Scientist: The target is UPF0250 protein KDI19_15805 from Gammaproteobacteria: MTTTPRIEFPCDYPVKVIAEAEEGLLHEVVSIAQRHDPTLVMTRVTERMSRNGAYNAITIQLWATGEGQLQRLFEELKECQAVRMVL

The starting antibody Fv, with heavy (HC) and light (LC) chains each numbered sequentially, is: VH: QVQLVQSGSELKKPGASVKVSCKASGYTFTNYGINWVRQAPGQGLEWMGWILAYTGRPTYAQGFTGRFVFSLDTSVSTAYLQISSLKAEDTAVYYCARLYFKSVSGGGSVPVMDVWGQGTTVTVSS VL: DIQMTQSPSTLSASVGDRVTITCRASQSIRSVLAWYQQKPGKAPKLLIYKASNLESGVPSRFSGSGSGTEFTLTISSLQPDDFATYYCQQSFTTRWTFGQGTKLEIK

Co-folded model of the target and the binder:
Amino acid sequence: MTTTPRIEFPCDYPVKVIAEAEEGLLHEVVSIAQRHDPTLVMTRVTERMSRNGAYNAITIQLWATGEGQLQRLFEELKECQAVRMVL
Amino acid sequence: QVQLVQSGSELKKPGASVKVSCKASGYTFTNYGINWVRQAPGQGLEWMGWILAYTGRPTYAQGFTGRFVFSLDTSVSTAYLQISSLKAEDTAVYYCARLYFKSVSGGGSVPVMDVWGQGTTVTVSS
Amino acid sequence: DIQMTQSPSTLSASVGDRVTITCRASQSIRSVLAWYQQKPGKAPKLLIYKASNLESGVPSRFSGSGSGTEFTLTISSLQPDDFATYYCQQSFTTRWTFGQGTKLEIK
């Protein structure tokens, strides 16, 4: 049996986006995230390319204010055609 | 050395416009945000909002969604505050300040205004 | 918006005194509060973040405490350089608010 620690908001929350690499992907992902966290500055965002350059892993340290905010953000990110996974 | 340098004082008549500049140096401008803060003569500090430099997305405090516009020119690492239809009540010192996230022990971070411009006095009088 | 109320509005004290400035929030902001110092004609300067953490270069005579709705800034032994106006500021919500300020005057 597993237990999940209770998240106490507001907090830093790492959101990971795995997407097909394409021009403008980072700007699009950050623009979406900023609608849900208007404090999001780029020092809280990291990028890592796959070995062959086909995929991009974007990690966002989000200022998370609630479960509903996270759910709406995940839904919007998953609607991007290039986005394969949101964790 | 992180620095914000603002444009000089402005004397304007009611109804005019003013554009205050805030030039950043010593850091990667697009990595951060710029706050704007107003202080009327003899009064306290009033947060007006911020603009995030990577996307240009602004956030305005209540009461600042009309005649006040934040903008950027990232090619010269500069943020702008434009005030239109100036009123006598707009007389104030206007500060810019960098939006920065401080790490805290135990994990996490909090946003602060860590570096401030010197202020720009805007005087609106007949 | 969250209202931030400081007390007192003005405080007169002598060099060497211990002084305390209070900040009250209209609803819980947990510990997401900063303190700023402003001297006449100058820009504000960050002193304390997340209620109790001193910013680099701030003298150790400054301290902050509190959580929820009640916060204090304390100067343990007042120095002439501490004559200034002090502001608390919440950054818990995306609509930041300052307290109205406390002017600290040297007797």

Colleague: Every structure and outcome here is a computed prediction, not a measurement.

Scientist: The first design has HC Y54->F, L99->F and F101->M. The old residues touch target L26, H27, V30 and M42; V41; and T39, V41 and R44, respectively. Is the binder less effective?

Colleague: No, it's predicted to be more effective, so all three carry forward. HC F54 keeps the same, mostly nonpolar neighbors, which probably need no hydroxyl. HC F99 adds target T39, while HC M101 trades T39 for W63, which the HC CDR3 loop also hydrogen-bonds. Closer packing may explain the shared gain.

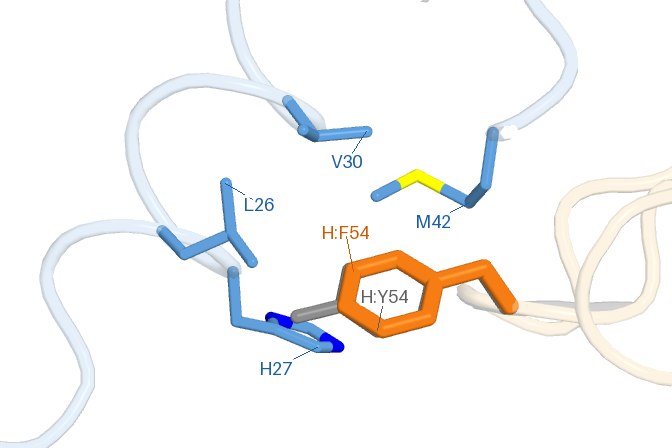
HC Y54->F beside target L26, H27, V30 and M42, with the old side chain gray, the new one orange and target residues blue. Here and below, any dashes link polar atoms that lie close in one sampled model; some don't hold up in repeat predictions, and the text doesn't count them.

Scientist: HC N31 has a backbone hydrogen bond with target M42 and rests on T43; LC L33 has no steady contact. Do HC N31->E and LC L33->V reduce affinity?

Colleague: Yes, predicted affinity falls sharply from the best design so far. No reliable pose emerges, so contacts can't explain why.

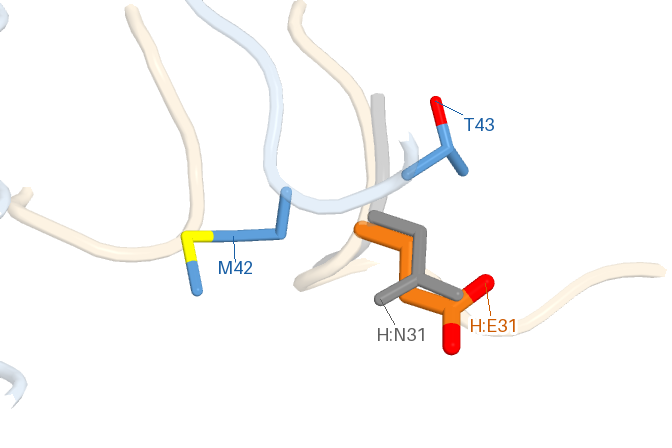
HC N31->E near target M42 and T43.

Scientist: Take HC R57->M, HC V104->G and LC R30->T. HC R57 lies against target Q34 and R35, bonding to Q34's backbone. LC R30 bonds to target F9's backbone, and HC V104 has no lasting contact. Would binding suffer?

Colleague: No, modelled binding improves, and these edits stay. HC M57 meets target Q34 and P38, LC T30 grazes target F9 and P10, and HC G104 still touches nothing consistently. Removing a positive charge beside target R35 may help, though no edit is isolated.

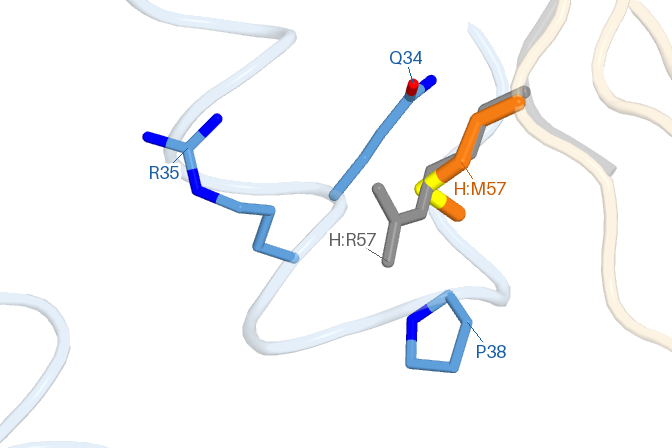
HC R57->M with target Q34, R35 and P38.

Scientist: Would you keep or drop HC N31->I with LC F92->L and T94->P? The old residues contact target M42, P10 and P38, respectively.

Colleague: Drop it; predicted binding suffers. HC I31 keeps the backbone bond and adds target T43, and LC L92 still meets target P10, but LC P94 only brushes target P38. Losing that packing, or the aromatic ring against P10, could be the cost.

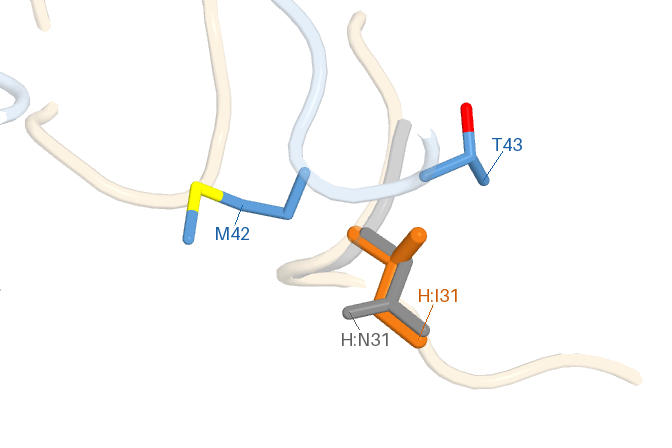
HC N31->I beside target M42 and T43.

Scientist: HC T55 touches target H27 and hydrogen-bonds to Q34. HC S109 bonds to target D12, R44 and W63. Is the binder improved by HC T55->Q and S109->I?

Colleague: It appears not; computed binding is far worse, with no trustworthy pose. Perhaps these small polar sites can't accommodate larger side chains.

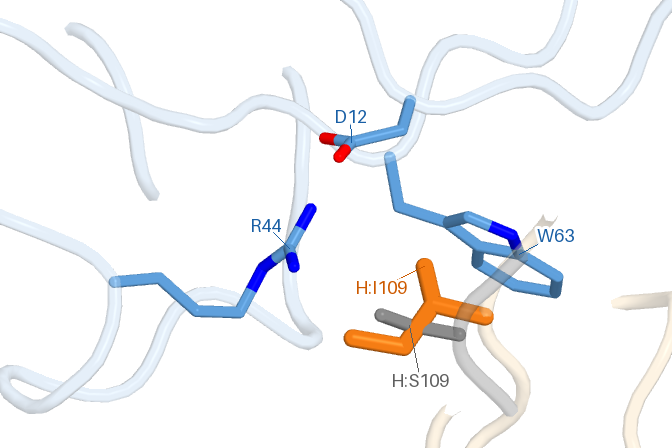
HC S109->I with target D12, R44 and W63.

Scientist: HC M101 sits against target V41, R44 and W63, while HC G108 skims target D12 and LC S91 skims target W63. Do HC M101->W, HC G108->V and LC S91->G make the binder less effective?

Colleague: Yes, in the prediction. HC W101 bonds to target T39's backbone and HC V108 meets target W63, but LC G91 loses contact. HC S109 also loses its bonds to target R44 and W63, and HC P111 leaves W63. The added bulk may displace the loop.

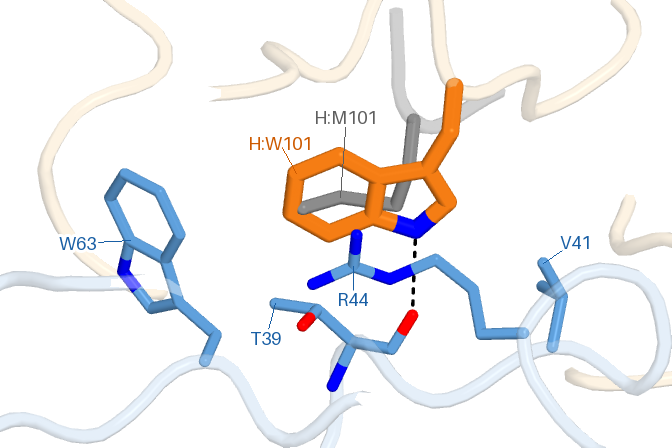
HC M101->W among target T39, V41, R44 and W63.

Scientist: Do HC Y32->T, M57->I and T59->I reduce affinity? The first old residue rests on target T43, the second on Q34 and P38, and the third just reaches P38.

Colleague: Yes, expected affinity drops greatly. HC I59 settles against target P38, but HC T32 and I57 make only glancing contacts. These shorter, branched side chains probably lack the reach.

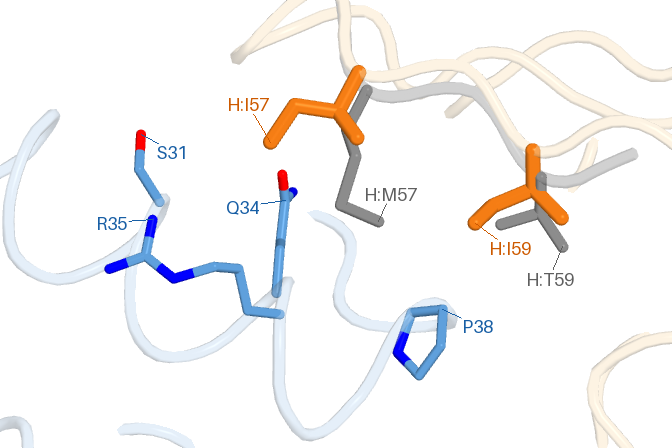
HC M57->I and T59->I with target S31, Q34, R35 and P38.

Scientist: HC N31 pairs with target M42, and HC F99 covers target T39 and V41. With HC N31->I and F99->Q, would binding suffer?

Colleague: Yes, badly, by prediction. HC I31 keeps its backbone bond and adds target T43. HC Q99 swaps its packing for a bond to target T39's backbone, and HC T55 slips off target H27 and Q34. A hydrogen bond seems a poor substitute for covering V41's nonpolar surface.

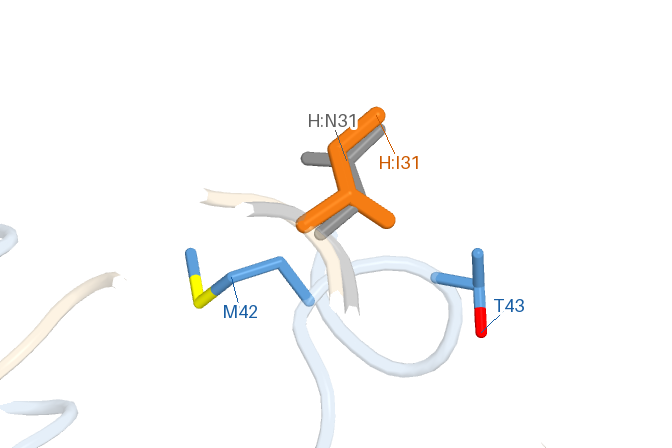
HC N31->I next to target M42 and T43.

Scientist: What about HC N31->I, HC G108->W and LC F92->V? The old residues bond to target M42, brush D12 and lie on P10, respectively. Keep or drop?

Colleague: Drop it; modelled binding is much worse. HC I31 again holds target M42 and T43, but the pose moves. HC W108 only grazes target P10 and D12, and LC V92 leaves P10. Tryptophan may fit poorly, and valine may be too short.

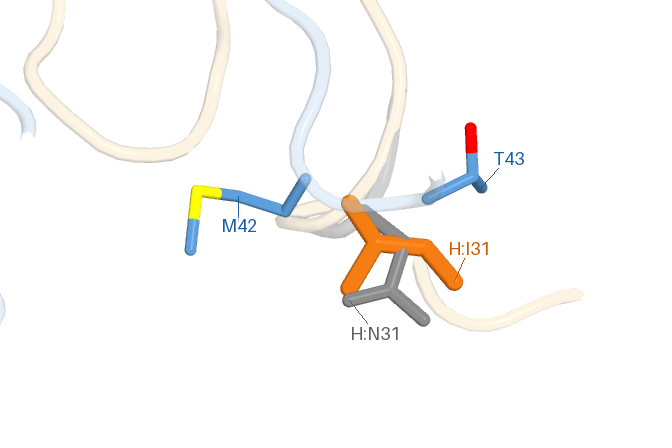
HC N31->I alongside target M42 and T43.

Scientist: Is the binder improved by HC N31->Y and F99->H, replacing the residues on target M42 and on T39 and V41?

Colleague: It appears not; predicted binding worsens greatly. HC Y31 retains the backbone bond and adds target T43. HC H99 behaves like glutamine, bonding to target T39's backbone but giving up the packing, which again suggests this site prefers a hydrophobic side chain.

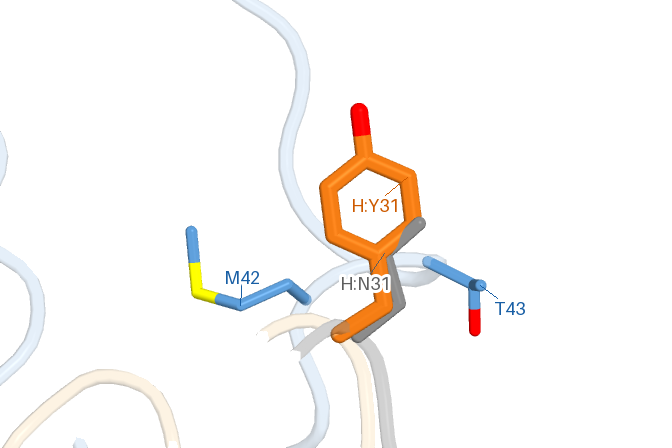
HC N31->Y beside target M42 and T43.

Scientist: HC M101 contacts target V41, R44 and W63, and HC G108 hardly reaches target D12. Do HC M101->R and G108->N make the binder less effective?

Colleague: No, it's predicted to be more effective, and this becomes the best design so far. HC R101 hydrogen-bonds to target T39 and lies against T39, R44 and W63. HC N108 bonds to the backbone of target P10 and D12 and touches C11 and W63. These gains plausibly outweigh the like charge near R44 and the loss of other W63 contacts, but the credit is shared.

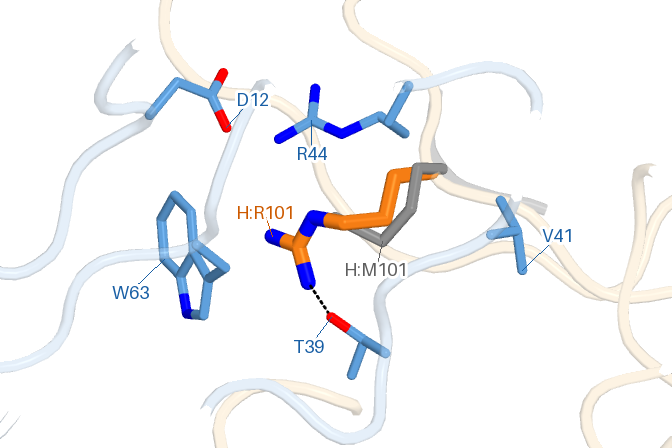
HC M101->R with target D12, T39, V41, R44 and W63.

Scientist: HC N31 still pairs with target M42, and HC G33 lightly touches target V41. Do HC N31->F and G33->I reduce affinity?

Colleague: Yes, computed affinity falls steeply. HC F31 keeps the M42 contacts and HC I33 presses on target T39 and V41, but HC R101 loses its packing on T39. Isoleucine may crowd a patch that is already filled.

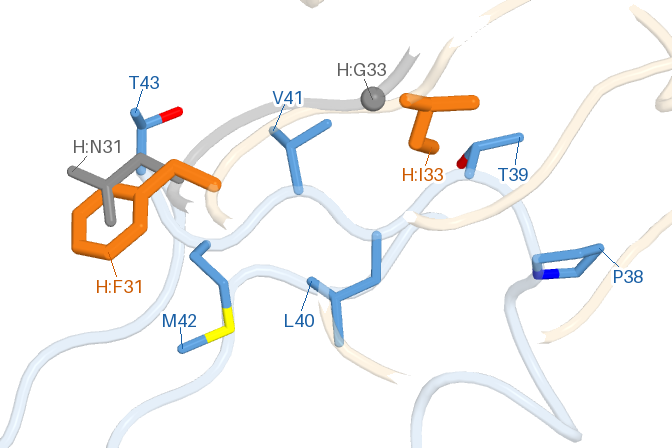
HC N31->F and G33->I along target P38 through T43.

Scientist: Consider HC F54->Y, R101->Y and S109->G. The old residues cover the patch around target V30, bond to T39, and bond to D12 and R44, respectively. Would binding suffer?

Colleague: Yes, severely in the prediction, with no dependable pose. Disturbing three contact sites together may be too much, and the cause can't be narrowed down.

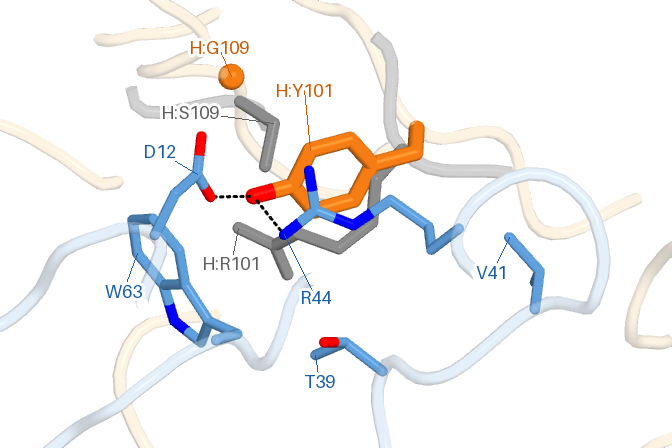
HC R101->Y and S109->G with target D12, T39, V41, R44 and W63.

Scientist: Would you keep or drop HC N31->S, HC Y32->L and LC F92->W? The old residues touch target M42, T43 and P10, respectively.

Colleague: Drop it; expected binding is far worse. HC S31 keeps only the backbone bond, HC L32 meets target V41 and T43, and LC W92 stays on target P10. Some packing on target H27 and T39 goes too, but these modest changes hardly explain such a loss.

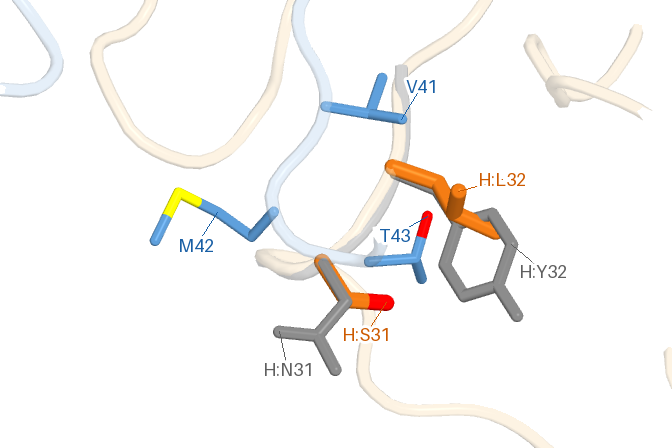
HC N31->S and Y32->L with target V41, M42 and T43.

Scientist: HC T59 grazes target P38, HC F99 covers target T39 and V41, and HC N108 bonds to target P10 and D12. Is the binder improved by HC T59->Q, F99->H and N108->S?

Colleague: It appears not; predicted binding is much worse, and the pose is uncertain. Histidine at HC 99 is again suspect, and serine may not reach asparagine's partners.

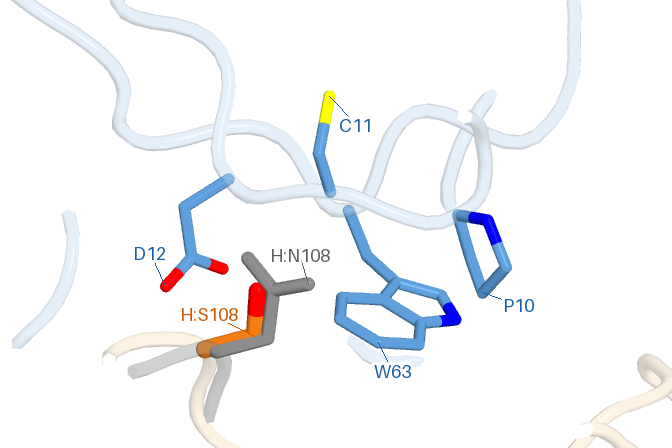
HC N108->S near target P10, C11, D12 and W63.

Scientist: HC N31 pairs with target M42, HC W50 bonds to target P38 and touches T39, and HC S109 bonds to target D12 and R44. Do HC N31->Y, W50->Y and S109->A make the binder less effective?

Colleague: No, it's predicted to be about equally effective, so the best design so far stands. HC Y31 adds target T43, HC Y50 keeps the bond to target P38 but leaves T39, and HC A109 keeps only its backbone bond to target D12. Serine's hydroxyl thus seems dispensable here. Tyrosine at HC 31 looks tolerable, pointing to HC F99->H as the likelier problem in their earlier pairing.

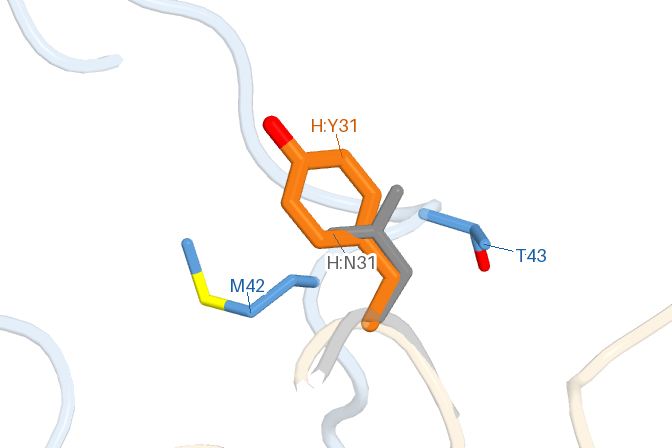
HC N31->Y with target M42 and T43.

Scientist: Which design is best overall?

Colleague: The one with HC Y54->F, R57->M, L99->F, F101->R, V104->G and G108->N, plus LC R30->T, is predicted to bind far better than the start, with a confidently modelled interface: VH: QVQLVQSGSELKKPGASVKVSCKASGYTFTNYGINWVRQAPGQGLEWMGWILAFTGMPTYAQGFTGRFVFSLDTSVSTAYLQISSLKAEDTAVYYCARFYRKSGSGGNSVPVMDVWGQGTTVTVSS VL: DIQMTQSPSTLSASVGDRVTITCRASQSITSVLAWYQQKPGKAPKLLIYKASNLESGVPSRFSGSGSGTEFTLTISSLQPDDFATYYCQQSFTTRWTFGQGTKLEIK

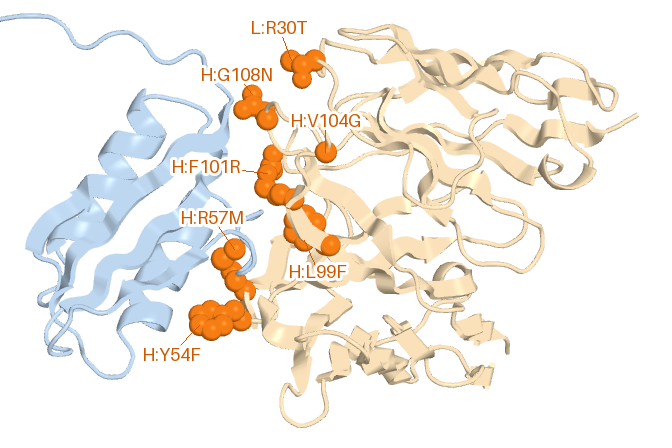
The whole final complex, with the target pale blue, the binder pale orange and side chains that differ from the start as orange spheres.

Scientist: What does this target want from a binder?

Colleague: The predictions favor phenylalanine at HC 54 against target L26, H27, V30 and M42, and at HC 99 over target T39 and V41. Around target Q34 and P38, they favor threonine at HC 55, methionine at HC 57 and a hydrogen-bonding aromatic at HC 50. HC R101 and N108 together supply bonds to target T39, P10 and D12, beside a small residue at HC 109. HC N31 holds target M42's backbone, HC Y32 rests on target T43, and LC F92 covers target P10.

They disfavor polar replacements at HC 99, large aromatic replacements at HC 101, hydrophobic bulk at HC 33, 108 or 109, and swapping out HC Y32 or LC F92. Because edits always come in groups, each of these preferences is an inference.